# Reviewing an antibody Fv against a fission yeast J domain

A histidine marks this site, the one that begins the His-Pro-Asp motif characteristic of J domains. The target is the J domain of the uncharacterized Schizosaccharomyces pombe protein C3E7.11c.

Target: DYYDILNISVDADGDTIKKSYRRLAILYHPDKNRENPEAAREKFQKLAEAYQVLSDPKLREKYDKLG

Starting Fv: VH: EVQLVESGGGLVQPGGSLRLSCATSGFTSKIEEWSWVRQPPGKALEWLGFIQNFYGDETTEYSASVKGRFSISRDNSQSILYLQMNTLRAEDSATYYCARLDLETTELLYWGQGTSVTVSS VL: DIVMTQSPSSLAVSAGEKVTMSCKSSQSLLFSMFGINLLAWYQQKPGQSPKLLIYWASNRDSGVPDRFTGSGSGTDFTLTINGVQAEDLAVYYCKQMYSLDTFGGGTKLELK

The two are predicted to dock like this:
């Protein structure tokens, strides 16, 4: 679930969503995971997908309704 | 409330092995990063490696200076972080710290007090 | 690995003076996606564990006095202490986390 992926509450506001994405993207940057770069990219892509949906009010509303 | 306590340091002969422990209390997050950092007497800090956990997906990375000789592991049931050191050399003599990354700052905010390792005949 | 070079290796100043120290990296620390420099400053007082002072080049950690100021971008960074106090006697380390962490060699601050 996207809220879990970004380590935020389902009630998080847009600023909280952006700040959490930024922090997690820094931590899972591919350059920090030289042994397993593909696993790092997978985590990074999951973060980006969650952010894309939750940071857009229209996409977030659709996501929340569909579950 | 949050505490990091290192133990297991001591005197060891060159070529020997030693396992350091770091007791970690007060931490219950499913997103974690723990590092080991050492400091030879009178010298600079040196980062050794980390263990990251992302909802059960655990990975490690090491500095070139210790890769292949040291390994980091974690026993989540007992909240203990380990540093296994093999093929020890005199230049591995240092104070060893465990440290935890803070998600807000993305930096090593929580540090133990360190445990001393001396590699000598 | 990213090499971090600090200068000077040591300096001595009088209480109340302004101090600056330099940290240079062998490559840019700018995380361009967010415009953030992944550079931190740590303070280590004699006999103590390191303490985080500054993260992302210029952000003070909670409880750090405002006399400590971080600045710089890319490869060149500065820590400034405006009005040095006795409790600031320490070695100051910069550290990058752009890739696998590396520390600088440290700058030792002494009071005359």
């Amino acid at each position: 679930d996207y809220y879990d992926i970004l380590n935020i509450s389902v009630d998080a506001d847009g600023d909280t969503i952006k700040k959490s994405y930024r922090r997690l993207a820094i931590l899972y940057h591919p350059d920090k995971n030289r042994e397993n770069p593909e696993a790092a990219r997978e985590k990074f892509q999951k973060l980006a997908e969650a952010y894309q949906v939750l940071s857009d009010p229209k996409l977030r509303e659709k996501y929340d309704k569909l579950g | 409330e949050v505490q990091l306590v290192e133990s297991g340091g001591g005197l060891v002969q060159p070529g020997g092995s030693l396992r350091l422990s770091c007791a970690t209390s007060g931490f219950t997050s499913k997103i974690e990063e723990w590092s080991w950092v050492r400091q030879p007497p009178g010298k600079a800090l040196e980062w050794l490696g980390f263990i990251q956990n992302f909802y059960g997906d655990e990975t490690t990375e090491y500095s070139a200076s210790v890769k292949g000789r040291f390994s980091i592991s974690r026993d989540n049931s007992q909240s203990i972080l380990y540093l296994q050191m093999n093929t020890l050399r005199a230049e591995d003599s240092a104070t060893y710290y465990c440290a935890r990354l803070d998600l807000e700052t993305t930096e090593l905010l929580y540090w133990g007090q360190g445990t001393s390792v001396t590699v000598s005949s | 690995d990213i090499v971090m070079t600090q200068s000077p290796s040591s300096l001595a100043v009088s209480a109340g003076e302004k101090v600056t120290m330099s940290c240079k990296s062998s490559q840019s620390l700018l995380f361009s996606m967010f415009g953030i420099n992944l550079l931190a400053w740590y303070q280590q007082k004699p006999g103590q564990s390191p303490k985080l002072l500054i993260y992302w080049a210029s952000n003070r950690d909670s409880g750090v006095p405002d006399r400590f100021t971080g600045s710089g971008s890319g490869t060149d960074f500065t820590l400034t202490i405006n009005g040095v106090q006795a409790e600031d006697l320490a070695v100051y380390y910069c550290k990058q986390m752009y890739s696998l962490d590396t520390f600088g060699g440290g700058t030792k601050l002494e009071l005359k």

All structures and binding effects here are computed, and however plausible, none has been measured. Numbering runs sequentially along each chain rather than following an antibody scheme. Binder residues carry VH or VL, and unprefixed residues are the target's. Each design is built on and compared with the working design, the best so far.

## 1. VH T106->N

In CDR-H3, VH T106 rests against R23 and L27 on a target helix. Predicted binding is stronger with asparagine, and this becomes the working design. The amide hydrogen-bonds to the R23 backbone, while VL F34 gains I26 and VL S99 bonds to R34. A longer side chain may fit better here.

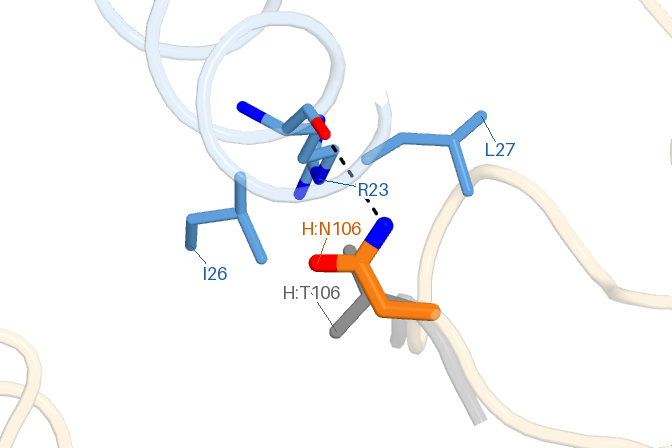
VH T106->N beside R23, I26 and L27, with the old side chain gray, the new one orange and target residues blue. Each close-up shows one of several predicted models, with close polar atoms joined by dashes; a bond that most other predictions lack is treated as absent in the text.

## 2. VH Y55->K / VL W56->Q / VL S99->E

VH Y55 (CDR-H2) touches D4 and I5 and bonds to the D4 backbone, VL W56 (CDR-L2) covers R22, R23 and I26, and VL S99 (CDR-L3) bonds to R34. Together the swaps lower predicted affinity. Lysine forms a salt bridge with D4 and glutamate with R34, but glutamine finds no steady partner. The charge pairs may not repay the lost aromatic packing.

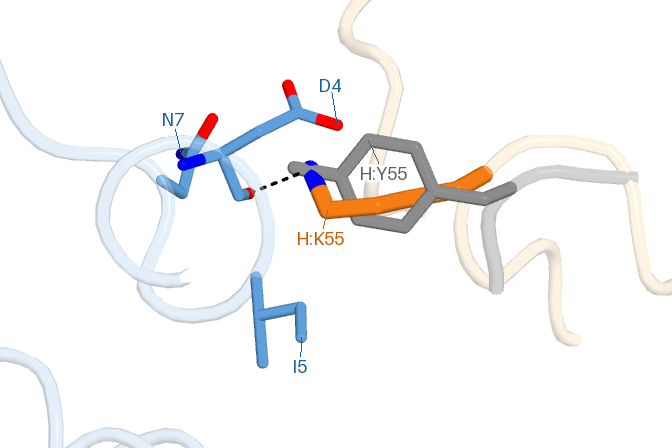
VH Y55->K near D4, I5 and N7.

## 3. VH Y55->F

This swap removes just the hydroxyl from the tyrosine that bonds to the D4 backbone. The result is a poorer predicted binder. The ring still meets D4 and I5, so the missing hydrogen bond is the likely cost.

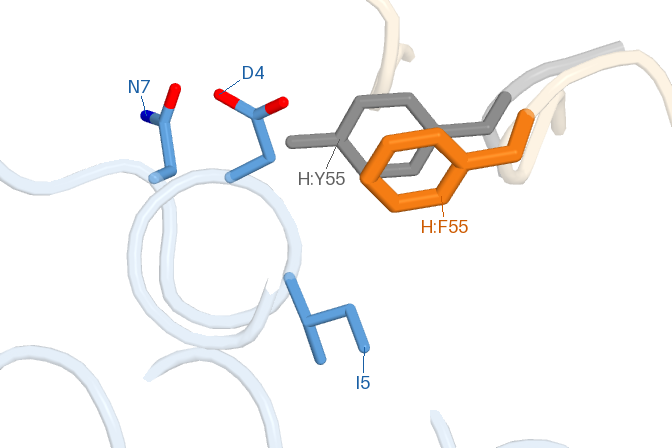
VH Y55->F alongside D4, I5 and N7.

## 4. VL F34->Q

VL F34 in CDR-L1 lies across Y21, R22, A25 and I26. Glutamine is predicted to be deleterious. It bonds to R22 but leaves the others, and VL M33 loses F44. This largely nonpolar patch seems to prefer a ring.

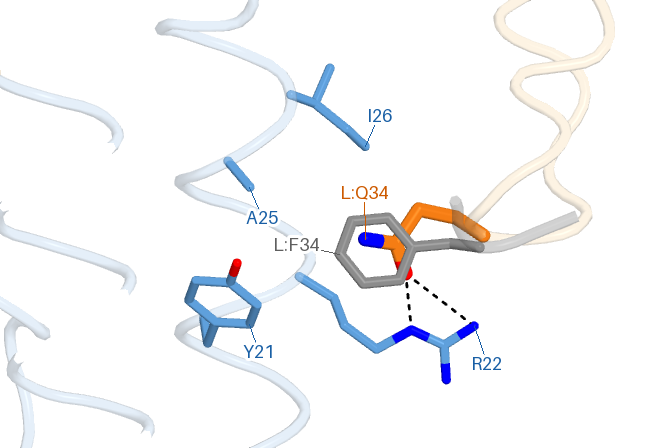
VL F34->Q with Y21, R22, A25 and I26.

## 5. VL L100->D

VL L100 in CDR-L3 only grazes K32. With aspartate, predicted binding is weaker. A salt bridge to R34 appears, but VL M97 comes off I26, perhaps trading sheltered packing for an exposed charge pair.

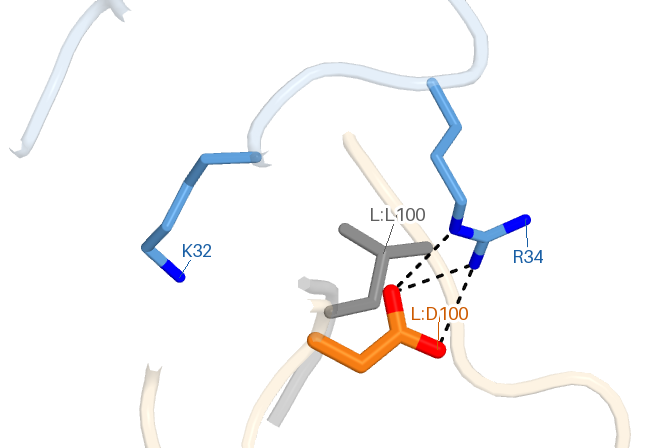
VL L100->D near K32 and R34.

## 6. VL Y98->H

VL Y98, also in CDR-L3, sits at the fringe of K32. Predicted affinity falls with histidine. Its contact is equally marginal, so the interface offers no explanation.

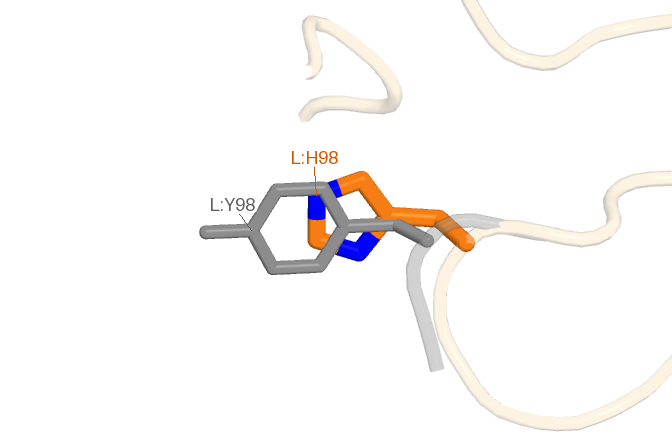
VL Y98->H, with no target residue near enough to draw.

## 7. VH Y55->W / VH L103->F / VL Y98->M

VH Y55 engages D4 and I5, VH L103 (CDR-H3) skims N7, R23, L24 and L27, and VL Y98 hardly reaches K32. The combination is predicted to be neutral and is not kept. Phenylalanine settles against S20, R23 and L24, tryptophan lacks the D4 hydrogen bond, methionine stays peripheral, and VL F34 loses I26. Gains and losses may cancel.

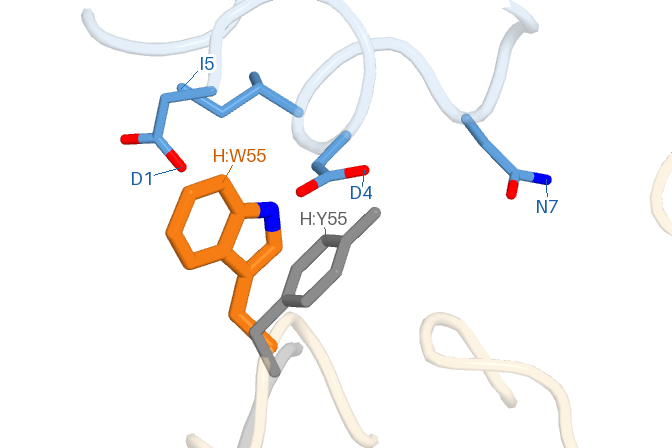
VH Y55->W among D1, D4, I5 and N7.

## 8. VL M97->L

VL M97 in CDR-L3 touches I26 and makes a backbone hydrogen bond to K32. Leucine gives a poorer predicted binder. It scarcely meets either residue, suggesting that methionine's flexible reach matters.

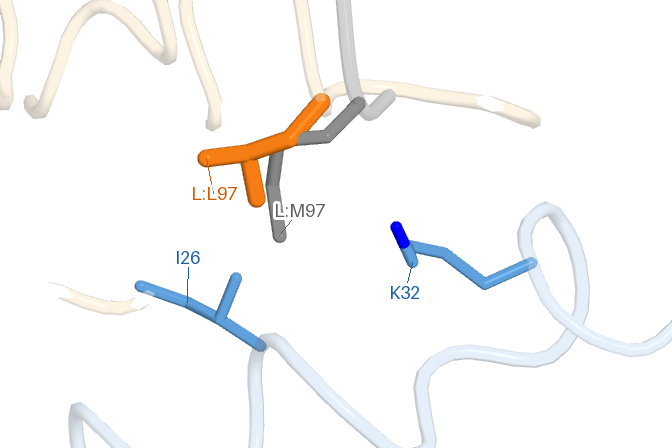
VL M97->L with I26 and K32.

## 9. VL W56->Q

The tryptophan over R22, R23 and I26 is now replaced alone. The swap is predicted to be damaging. Glutamine again holds no steady contact, probably because it lacks a broad ring to lie against the arginines and isoleucine. This swap could account for much of design 2's loss.

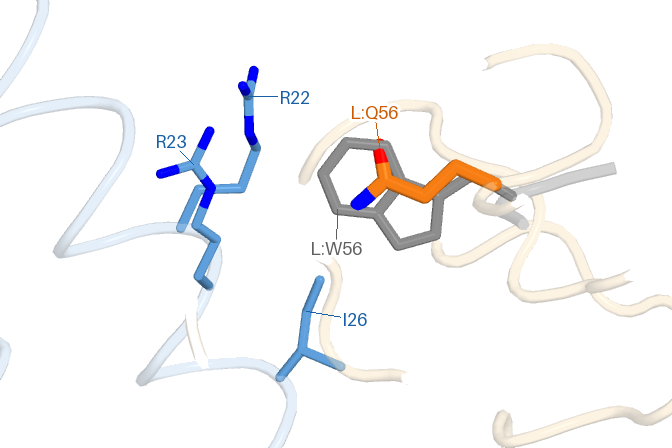
VL W56->Q facing R22, R23 and I26.

## 10. VH L101->I / VL I36->L / VL L38->I

VH L101 (CDR-H3) touches L27, while in CDR-L1, VL I36 meets R22 and VL L38 meets I26. Exchanging these isomers weakens predicted binding. Both VL positions keep their partners, but VH I101 nearly leaves L27 and VL M97 loses I26. Branching appears to matter, though no single swap can be blamed.

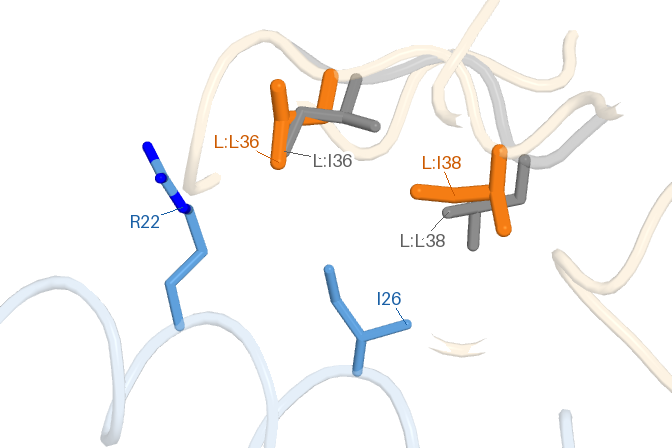
VL I36->L / VL L38->I beside R22 and I26.

## 11. VH Q52->R

VH Q52 in CDR-H2 leans on Y28. Predicted affinity is higher with arginine, which joins the working design. It lies along L27 and Y28 and hydrogen-bonds to the L27 backbone and N33, while VH T59 and VH E61 pick up N36. Its length likely lets it tie the helix end to the following loop.

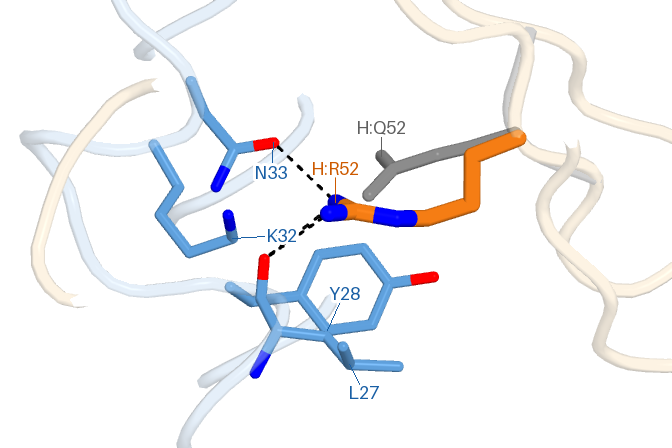
VH Q52->R with L27, Y28, K32 and N33.

## 12. VL S99->D

VL S99 now touches D31 and makes a backbone hydrogen bond to K32. Aspartate is predicted to be deleterious. It gives up both for a salt bridge with R34, apparently a poor exchange.

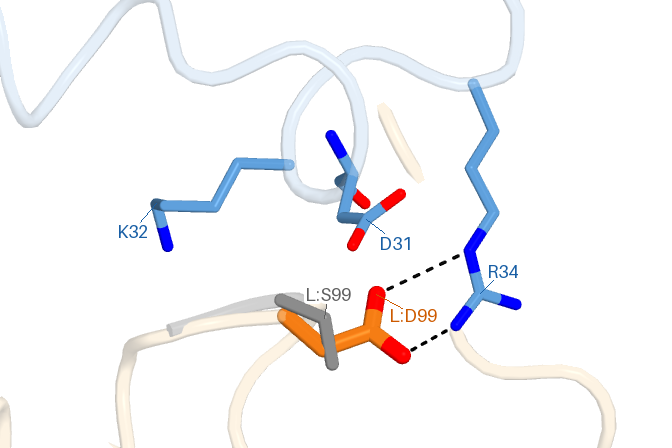
VL S99->D near D31, K32 and R34.

## 13. VL F34->W

A larger ring replaces the phenylalanine spanning Y21, R22, A25 and I26. Predicted binding is weaker. Tryptophan retains only Y21 and R22, and the VH contacts with N36 disappear. Like glutamine, it misses A25 and I26, which may be what counts.

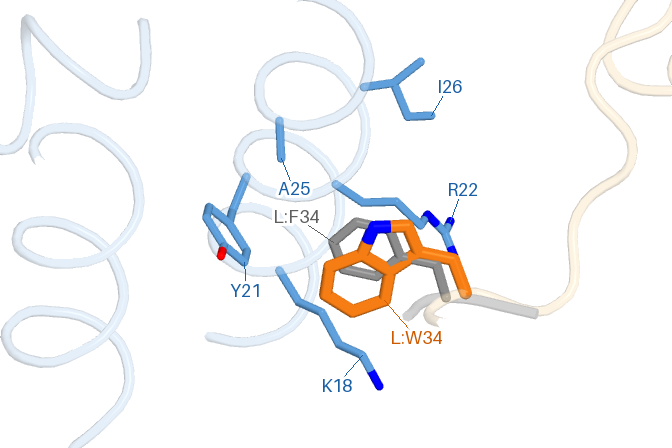
VL F34->W among K18, Y21, R22, A25 and I26.

## 14. VL L38->W

VL L38 sits against I26. Tryptophan makes this a far poorer predicted binder. It still touches I26, but VH again loses N36, suggesting that the bulk shifts the whole Fv.

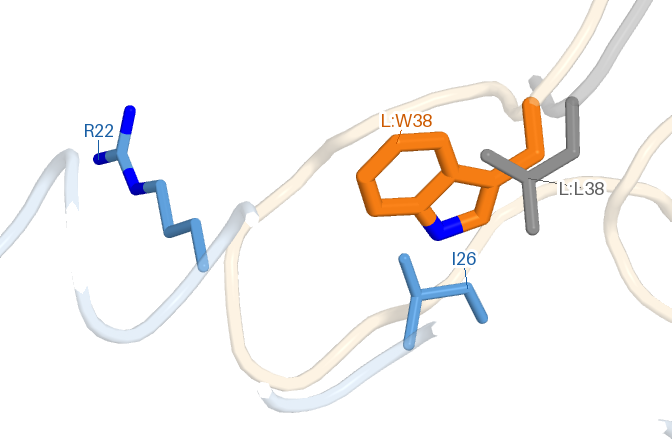
VL L38->W next to R22 and I26.

## 15. VH F54->G / VL F31->R / VL Y98->F

VH F54 (CDR-H2) contacts Y28 and K43, VL F31 (CDR-L1) contacts I26 and H29, and VL Y98 now touches H29. The set is predicted to be advantageous and becomes the working design. Arginine keeps H29 and adds a salt bridge with D31, while glycine and VL F98 make little contact. VH Y55 moves from D4 to Y28 and bonds to the I5 backbone, and VH K30 pairs with D4. Both charge pairing and freed space may help, but the swaps' shares are unknown.

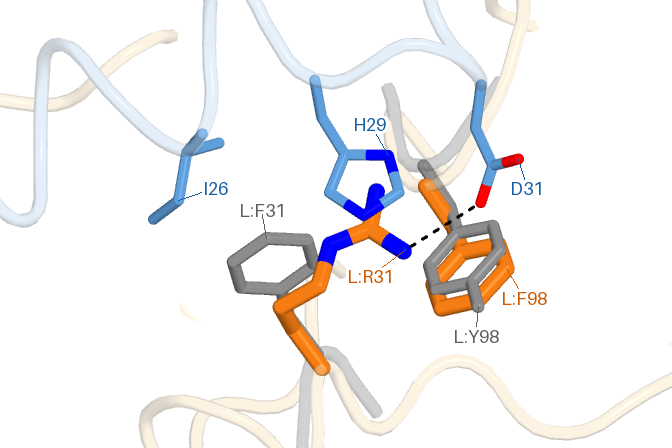
VL F31->R / VL Y98->F with I26, H29 and D31.

## 16. VH N106->L

VH N106 bonds to the R23 backbone and touches R23 and I26. Leucine is predicted to be tolerated, without gain, so asparagine stays. The packing survives without the hydrogen bond, hinting that shape matters more than polarity here.

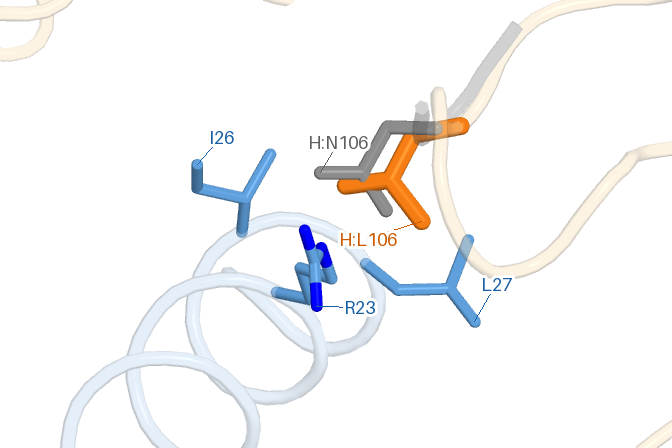
VH N106->L beside R23, I26 and L27.

## 17. VL S99->D

This swap returns in the newer working design, where serine still engages D31 and K32. Predicted affinity is about unchanged, and serine remains. Unlike in design 12, aspartate preserves those contacts while pairing with R34. That may explain the absent penalty, though the salt bridge brings no evident gain.

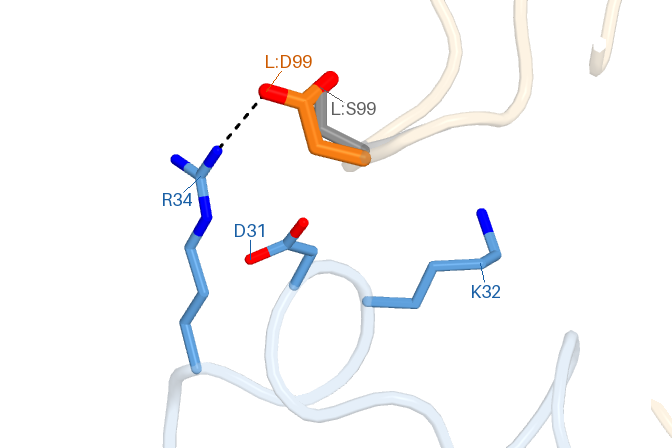
VL S99->D alongside D31, K32 and R34.

## 18. VH K30->R

VH K30 in CDR-H1 forms a salt bridge with D4. Arginine is predicted to be neutral and is not adopted. It keeps the bridge and packs more closely, while VH D57 loses packing against K43. Either positive side chain seems adequate.

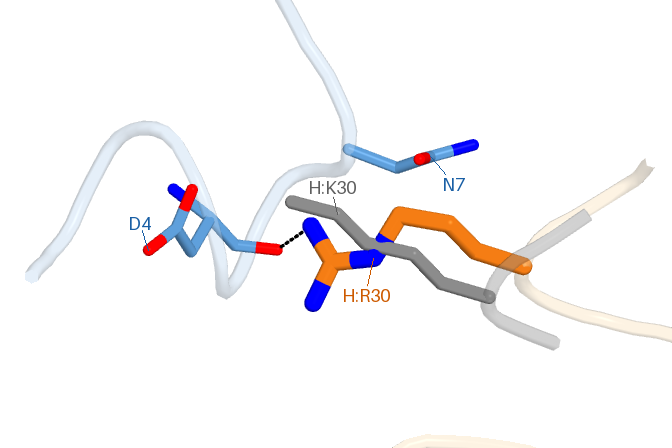
VH K30->R near D4 and N7.

## The resulting Fv

Design 15 is the best overall, carrying VH Q52->R / VH F54->G / VH T106->N / VL F31->R / VL Y98->F. It is a far better predicted binder than the start, with a confidently modelled interface.

Final Fv: VH: EVQLVESGGGLVQPGGSLRLSCATSGFTSKIEEWSWVRQPPGKALEWLGFIRNGYGDETTEYSASVKGRFSISRDNSQSILYLQMNTLRAEDSATYYCARLDLETNELLYWGQGTSVTVSS VL: DIVMTQSPSSLAVSAGEKVTMSCKSSQSLLRSMFGINLLAWYQQKPGQSPKLLIYWASNRDSGVPDRFTGSGSGTDFTLTINGVQAEDLAVYYCKQMFSLDTFGGGTKLELK

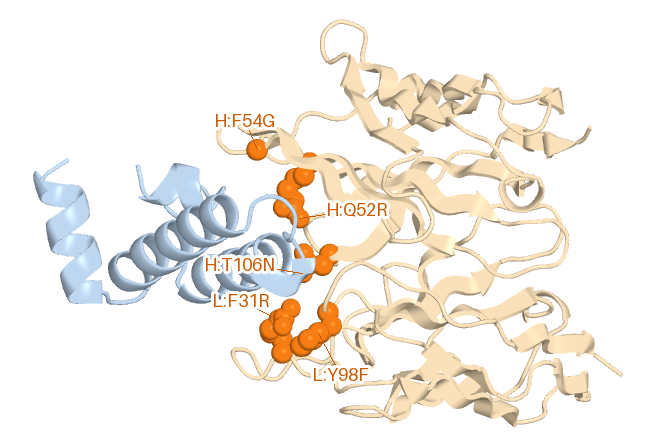
The final complex, with the target pale blue, the binder pale orange and side chains changed from the start as orange spheres.

## What this target wants

The predictions favor closely fitted nonpolar cover on the helix from Y21 to Y28, especially around I26. That means phenylalanine at VL 34, tryptophan at VL 56, methionine at VL 97 and, less certainly, leucine at VL 38 and VH 101. Asparagine or leucine serves at VH 106.

Around this core, they favor arginine at VH 52 to reach L27 and N33, and tyrosine at VH 55 for backbone hydrogen bonding. Arginine at VL 31 opposite D31 and glycine at VH 54 are supported only as part of a set. Lysine or arginine at VH 30 suits D4. Salt bridges from VH E104 to R23, VL D101 to K32, VH D57 to K43 and VH K67 to E35 appear in both the starting and final models but remain untested.

The predictions argue against tryptophan at VL 34 and especially VL 38, against glutamine in place of the rings that cover the helix, and against adding acids at VL 99 or VL 100 just to pair with R34.